Engineer: The target is a polymerase nucleotidyl transferase domain-containing protein from Thermoprotei: MLENICRKYRDLKPRLVVLFGSHARGDYTDESDIDILVVSDHVLRDPREAFQQLYDPEEPRVVPIGMNTEVFISKLKRGEPFILEIIEDGKVLCKDPEFHNFILKLYKEVRKNYIRRGRTWIRVNWKNS

The starting design is an 81-residue minibinder: SPYMEIEMFNPFGPSIPEPQVFRLEGDDPEKTRKIILGILEQVKKSEDPLELFEEIIKLLEKEFPEKAKEFKEKVEEVLSQ

Predicted complex (target, then binder):
């Protein structure tokens, strides 16, 4: 099943496809959804439209989140919790290698502003003046 | 004015996690700076989340007891997610 996910979205020429959630962590049950993120230049920016581009009613357990490449980069730069979790704990199913290297460099810089302690994400912002 | 903001969340849950945000600020800049530096030291040192939270609470109780109570409540909420 997971092996076919990248082929399913081939026409969107995804830059990155990531498994996340319980299946990526290994703590899933038979009732768990298979959560994937699809990053592509061809995915629409509106999340509802992006979902419609990706959702397959023949595989209702596969729950796609589509994200335009520029939206993904913007969210990563802002350190949005969802993006941080996906990069930290997600499993890459397929990728454009150059794009993935670029994302990892951005992540490394953004990640400096956060810490993980157990399952808790903590961000500390401070000023002395 | 000196300030600190601590945002905390757990990624797991049936819905989008609600981050708990704690702010430390006050009308005594030197007292506030002292506590901020203490918290930053604990963030650097502590690897266990419960130990980290306990040490922050101890630091806050010395100078900001009402903030210590507020932080403790937010930690309890995060841990219940």
């Amino acid at each position: 099943m997971l092996e076919n996910i990248c082929r399913k979205y081939r026409d969107l020429k995804p830059r990155l496809v990531v498994l996340f959630g319980s299946h990526a962590r290994g703590d899933y049950t038979d009732e768990s959804d298979i959560d994937i993120l699809v990053v592509s230049d061809h995915v629409l920016r509106d999340p509802r439209e992006a979902f419609q581009q990706l959702y397959d009613p023949e595989e209702p357990r596969v729950v796609p989140i589509g994200m335009n490449t520029e939206v993904f980069i913007s969210k990563l730069k802002r350190g949005e919790p969802f993006i941080l979790e996906i990069i930290e704990d997600g499993k890459v199913l397929c990728k454009d290698p150059e794009f993935h290297n670029f994302i990892l460099k951005l992540y490394k810089e953004v990640r400096k502003n956060y810490i993980r302690r157990g399952r808790t994400w903590i961000r500390v912002n401070w000023k002395n003046s | 004015s000196p300030y600190m903001e601590i945002e905390m969340f757990n990624p797991f849950g049936p819905s989008i996690p609600e981050p708990q945000v704690f702010r430390l600020e006050g009308d005594d800049p030197e007292k506030t700076r002292k506590i901020i530096l203490g918290i930053l030291e604990q963030v650097k040192k502590s690897e266990d989340p419960l130990e980290l939270f306990e040490e922050i609470i101890k630091l806050l109780e010395k100078e900001f007891p009402e903030k210590a109570k507020e932080f403790k409540e937010k930690v309890e909420e995060v841990l219940s997610q």

How does it sit?

Analyst: The binder's first strand pairs with a target strand, with backbone hydrogen bonds from Tyr3, Glu5, Glu7 and loop residue Phe9 to target Lys127, Asn125, Arg123 and Trp121, respectively. Its first helix lays Ile36 and Leu40 against target Trp126. All structures and binding outcomes here are computed, not measured.

Engineer: Would a variant with lysine in place of Phe12, threonine in place of Ile16 and tyrosine in place of Glu25 lose grip?

Analyst: No, its predicted grip tightens, making it the current lead. Among these loop residues, Thr16 newly meets target Pro81, Lys12 only grazes the target and Tyr25 makes no lasting contact. Binder Gly13 gains a backbone hydrogen bond to target Glu85, and Pro14 settles against target Ile65 and Phe82. The loop seems better seated, though no single mutation can be credited.

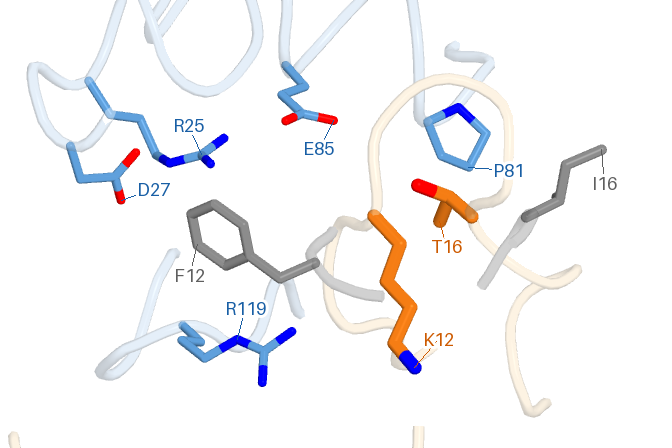
Lysine in place of Phe12 and threonine in place of Ile16 near target Pro81, Glu85 and Arg119, with old side chains gray, new ones orange and target residues blue. Only one of the repeated predictions is pictured each time, with dashes for its possible hydrogen bonds; the text goes by what most predictions agree on, which may be fewer bonds.

Engineer: In what direction, if any, would asparagine in place of Ser1, aspartate in place of Arg33 and lysine in place of Glu47 move binding?

Analyst: Downward, in the prediction. Position 1 loses its backbone bond to target Ser129, and helix position 33 its hydrogen bond and packing with target Asn128. The binder's Gly13 bond also goes. Any of these losses may contribute.

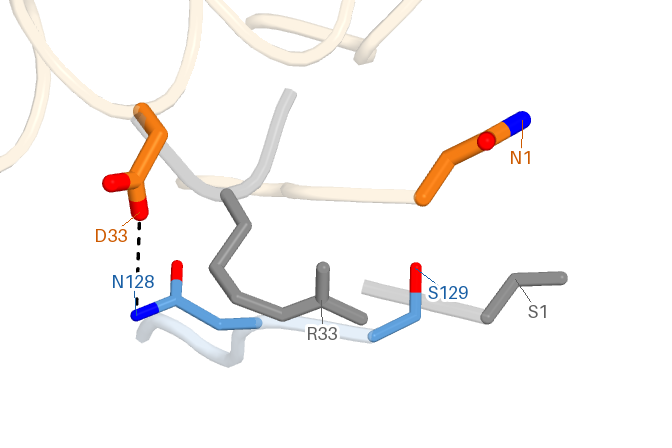
Aspartate in place of Arg33 and asparagine in place of Ser1, with target Asn128 and Ser129.

Engineer: What would you anticipate from phenylalanine in place of Lys12, glutamate in place of Tyr25 and alanine in place of Ser46?

Analyst: A predicted decline. The mutated loop positions change little in their contacts, so the cause may be indirect: binder Gly13 loses its bond, while Asn10 and Pro49 stop packing against target Thr120 and Gly118.

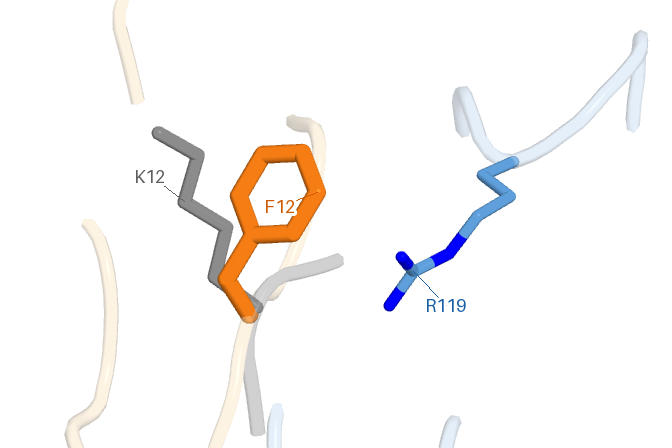
Phenylalanine in place of Lys12, with target Arg119.

Engineer: Does alanine in place of Val43 bring stronger binding than the current lead's?

Analyst: No, modelled binding weakens. This helix position keeps its backbone bond to target Arg117 but loses contact with target Ile115, and the Gly13 bond goes too. Alanine is probably too small to reach that hydrophobic neighbour.

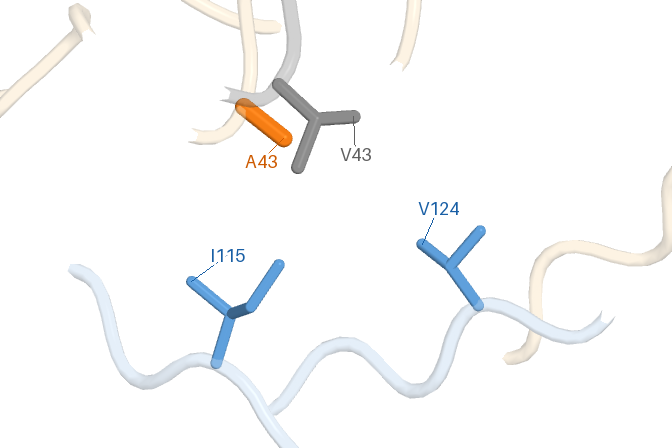
Alanine in place of Val43, with target Ile115 and Val124.

Engineer: Say what aspartate in place of Glu47 does to the interaction.

Analyst: Nothing notable is predicted, so Glu47 stays. Either acidic side chain only brushes target Arg117 from this loop.

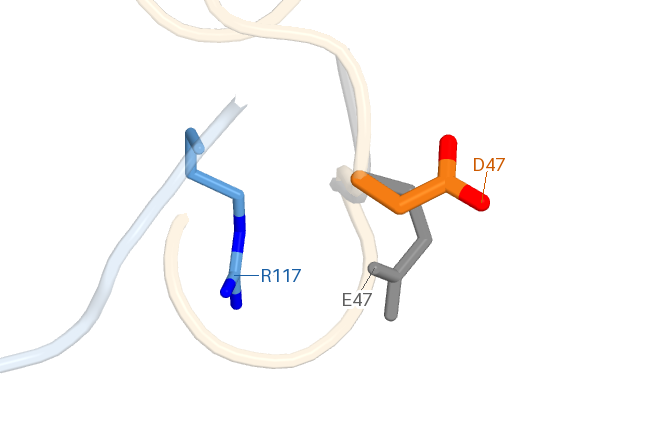
Aspartate in place of Glu47, with target Arg117.

Engineer: Where does a variant with isoleucine in place of Thr16, glutamate in place of Tyr25 and alanine in place of Ser46 land?

Analyst: Below the current lead, as computed. Position 16 leaves target Pro81, and the Gly13 bond is lost. That might favor threonine, but the other two mutations also appear in an earlier weaker variant.

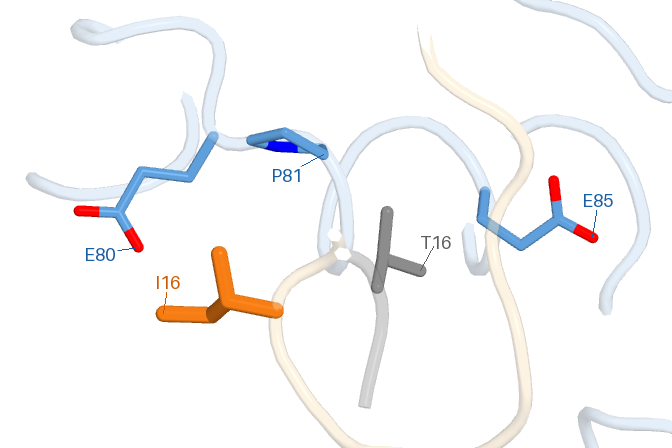
Isoleucine in place of Thr16, with target Glu80, Pro81 and Glu85.

Engineer: Would leucine in place of Met4, serine in place of Arg33 and aspartate in place of Pro49 loosen the grip?

Analyst: No, the expected grip is about the same, and none is kept. Leu4 sits more loosely on target Val124 and Trp126, while Ser33 still bonds to target Asn128. Asp49, in the second helix, gains a hydrogen bond to target Thr120 as binder Asn10 loses one. Gains may offset losses. The Gly13 bond disappears here too, so losing it need not mean a decline.

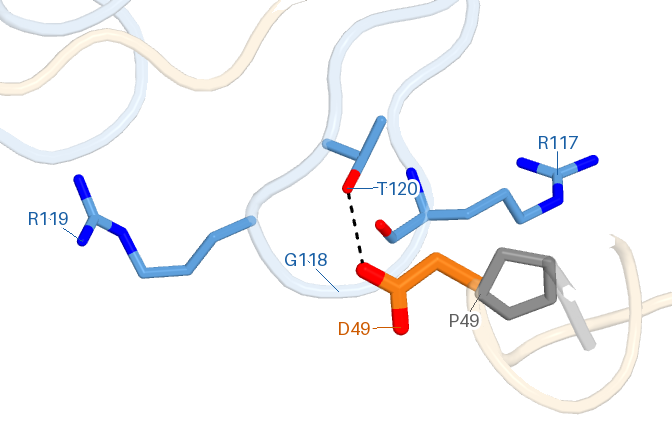
Aspartate in place of Pro49, with target Arg117 and Thr120.

Engineer: Which way, if any, would isoleucine in place of Val78 move binding?

Analyst: Predicted binding stays put, and Val78 remains. This third-helix position only skims target Thr120 with either side chain.

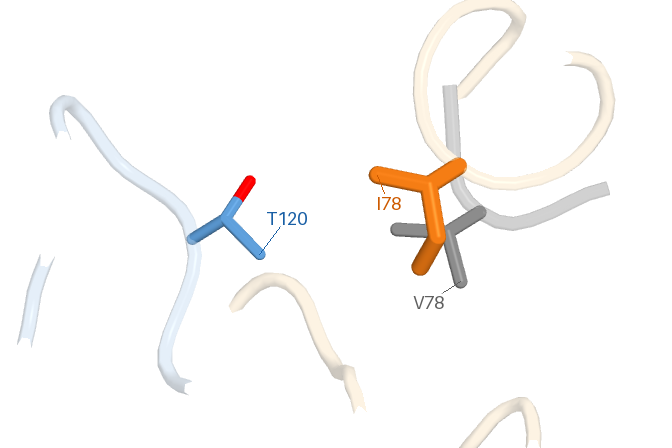
Isoleucine in place of Val78, with target Thr120.

Engineer: What would you expect from asparagine in place of Arg33?

Analyst: Essentially no predicted change, so Arg33 stays. Asparagine also donates hydrogen bonds, and it preserves both the packing and the bond to the backbone of target Asn128.

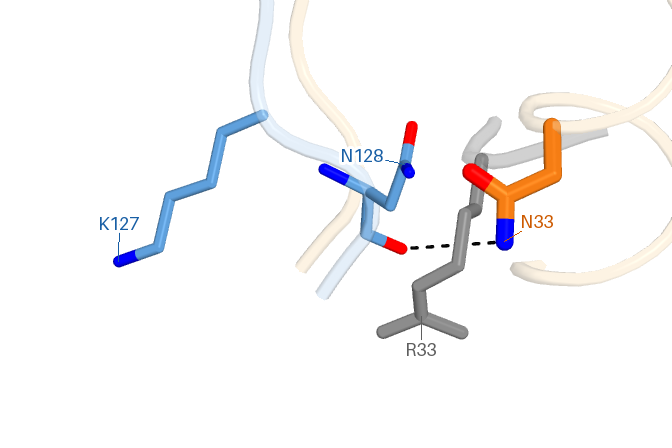
Asparagine in place of Arg33, with target Lys127 and Asn128.

Engineer: Does phenylalanine in place of Glu7 bring stronger binding?

Analyst: Yes, far stronger in the prediction, and this variant becomes the current lead. Strand position 7 trades a salt bridge with target Arg123 for packing against target Pro81, Tyr114 and Trp121. The pairing slides by two residues, so binder Phe7 bonds to target Trp121 and binder Tyr3 to target Asn125. Nestling a hydrophobic ring among proline and aromatic rings plausibly favors this new register.

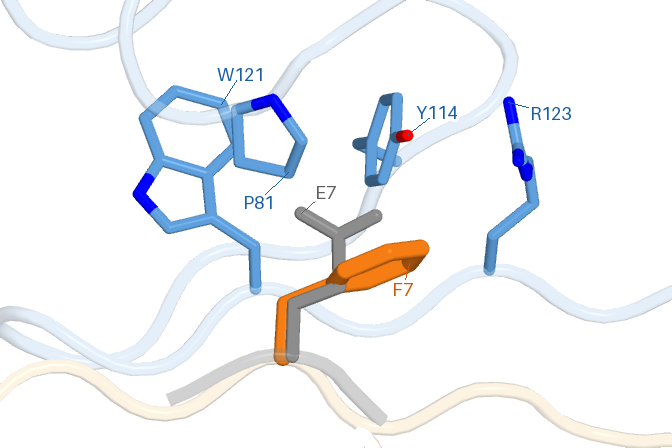
Phenylalanine in place of Glu7, with target Pro81, Tyr114, Trp121 and Arg123, and the old binder laid onto the new pose.

Engineer: What do phenylalanine in place of Tyr3, asparagine in place of Arg33 and tyrosine in place of Phe53 do to the interaction?

Analyst: They loosen it in the model. Phe3 keeps its backbone bond to target Asn125 but loses the packing, and helix positions 33 and 53 have no lasting contact. In this pose Arg33 rests on target Trp126, so the earlier tolerance for asparagine may no longer apply, though the mutations cannot be separated.

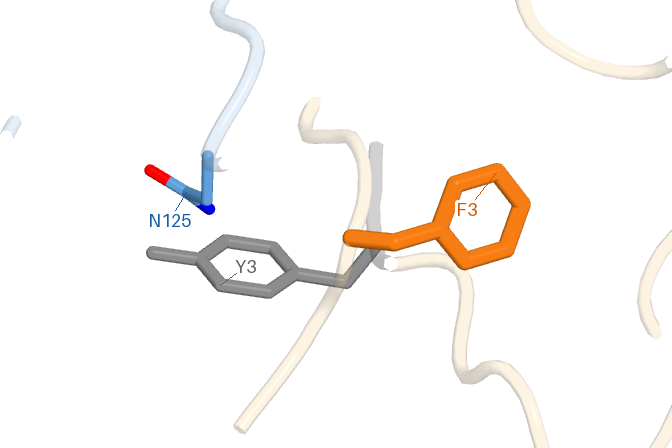
Phenylalanine in place of Tyr3, with target Asn125.

Engineer: Where does a variant with glutamate in place of Tyr3, tyrosine in place of Phe7 and alanine in place of Phe9 land?

Analyst: Far below the current lead, by prediction. The pose changes, and the strand returns to its earlier register. Phe9 lies against target Pro81, Phe82, Glu85, Arg119 and Trp121, whereas alanine packs only against Pro81. Losing that ring is a likely cause, but Tyr7's hydroxyl or Glu3's charge could contribute.

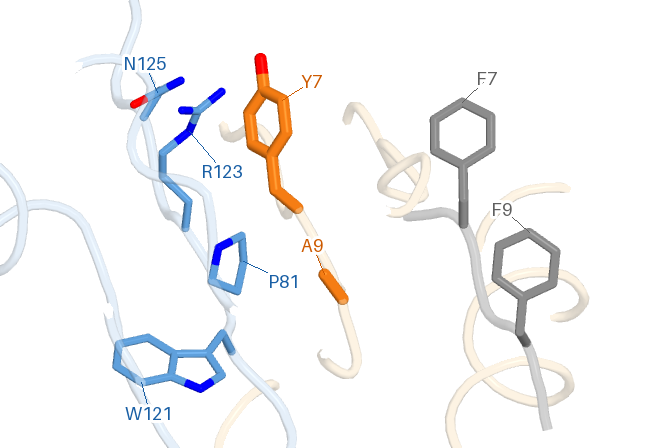
Tyrosine in place of Phe7 and alanine in place of Phe9, with target Pro81, Trp121 and Arg123, and the old binder laid onto the new pose.

Engineer: Would glutamate in place of Phe7, asparagine in place of Thr16 and isoleucine in place of Val43 cost grip?

Analyst: Yes, predicted grip loosens greatly. Glu7 recovers its salt bridge to target Arg123 in the earlier register, and the ring's packing is gone. Asn16 gains packing with target Pro81 and Phe82, while position 43 loses target Ile122. This fits an anchoring role for Phe7 without isolating it.

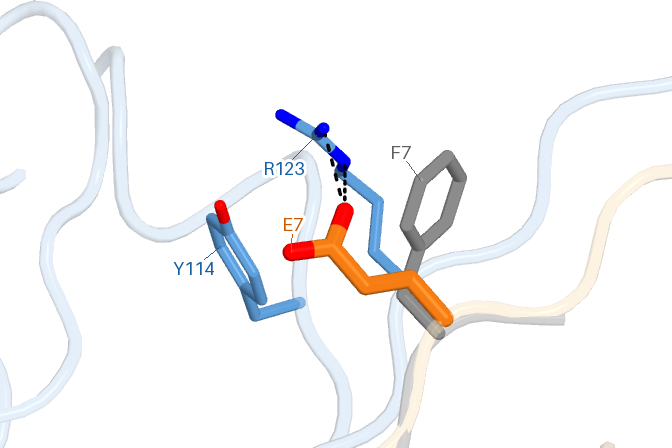
Glutamate in place of Phe7, with target Tyr114 and Arg123, and the old binder laid onto the new pose.

Engineer: In what direction, if any, would tryptophan in place of Leu37 move binding?

Analyst: Computed binding holds level, so Leu37 stays. Both side chains reach from the helix to target Trp126, and the extra bulk finds no new partner.

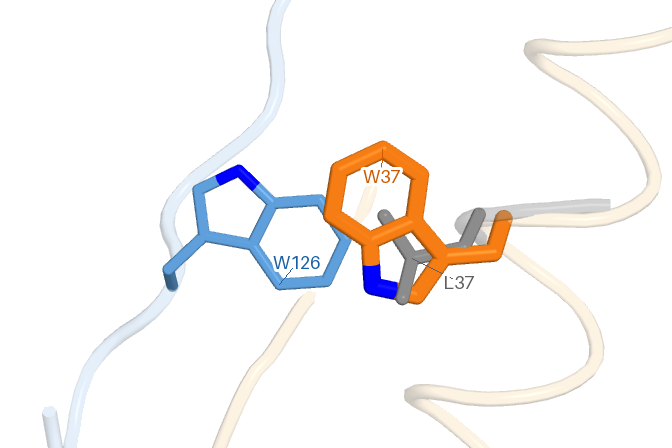
Tryptophan in place of Leu37, with target Trp126.

Engineer: What would you anticipate from arginine in place of Pro14?

Analyst: Essentially no predicted change, and Pro14 remains. Proline now only grazes target Arg119, whereas arginine forms salt bridges with target Asp33 and Asp35. The contacts don't explain the lack of gain.

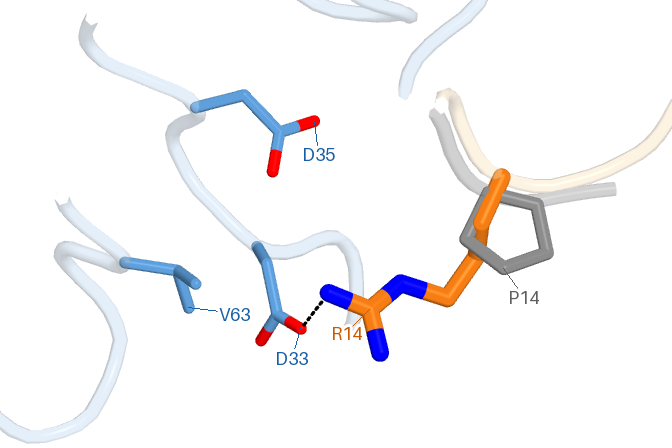
Arginine in place of Pro14, with target Asp33, Asp35 and Val63.

Engineer: Do valine in place of Pro2, threonine in place of Met8 and aspartate in place of Phe9 bring stronger binding?

Analyst: No, modelled binding weakens sharply. Val2 exchanges target Trp126 for Lys127 and Asn128, Thr8 hydrogen-bonds to target Thr120, and Asp9 forms a salt bridge with target Arg119. These contacts probably cannot replace Phe9's broad packing, though the blame may be shared.

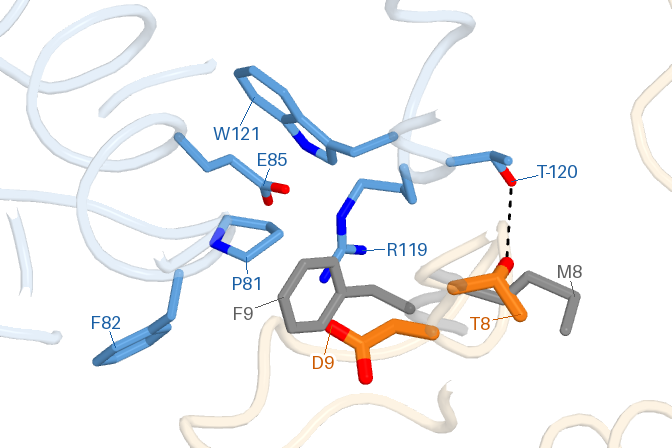
Aspartate in place of Phe9 and threonine in place of Met8, with target Pro81, Phe82, Arg119, Thr120 and Trp121.

Engineer: Say what serine in place of Thr16 does to the interaction.

Analyst: The predicted interaction holds, and Thr16 stays. In this pose, either small hydroxyl side chain makes only glancing contact with target Phe82.

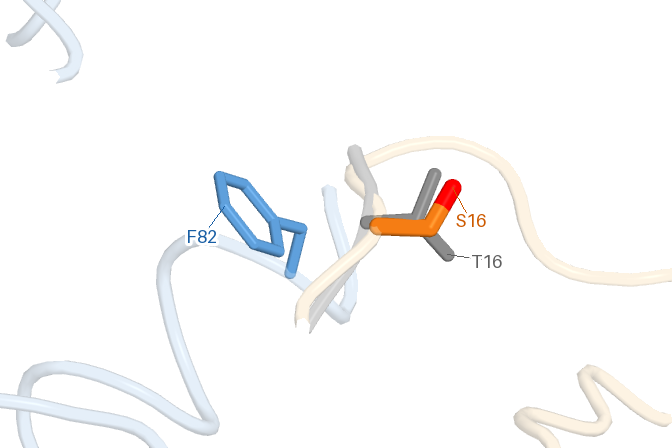
Serine in place of Thr16, with target Phe82.

Engineer: Which design is best overall?

Analyst: The one carrying the mutations to Phe7, Lys12, Thr16 and Tyr25. Its interface is confidently modelled, and it is predicted to bind far better than the start: SPYMEIFMFNPKGPSTPEPQVFRLYGDDPEKTRKIILGILEQVKKSEDPLELFEEIIKLLEKEFPEKAKEFKEKVEEVLSQ

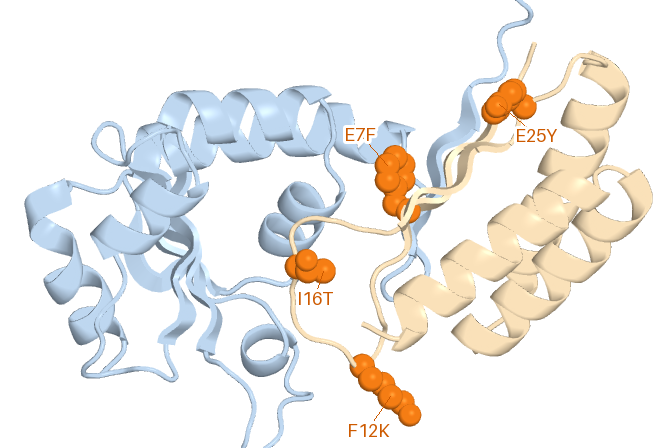
The final complex, with the target pale blue, the binder pale orange and side chains that differ from the start as orange spheres.

Engineer: What does this target want from a binder?

Analyst: The predictions favor backbone pairing of binder positions 3, 5, 7 and 9 with target Asn125, Arg123, Trp121 and Arg119, and phenylalanines at 7 and 9 against the patch around target Pro81 and Trp121. The evidence is most direct for Phe7. Hydrophobic side chains at 4, 36, 37, 40 and 43 cover target Ile122, Val124 and Trp126, and Pro2 and Arg33 also meet that tryptophan. Lys12, Thr16 and Tyr25 are favored as a group.

The predictions argue against replacing either phenylalanine with a small or acidic residue and, at least in the earlier pose, against shrinking Val43 to alanine. Extra bulk at 37 and added salt bridges at 14 bring no predicted benefit.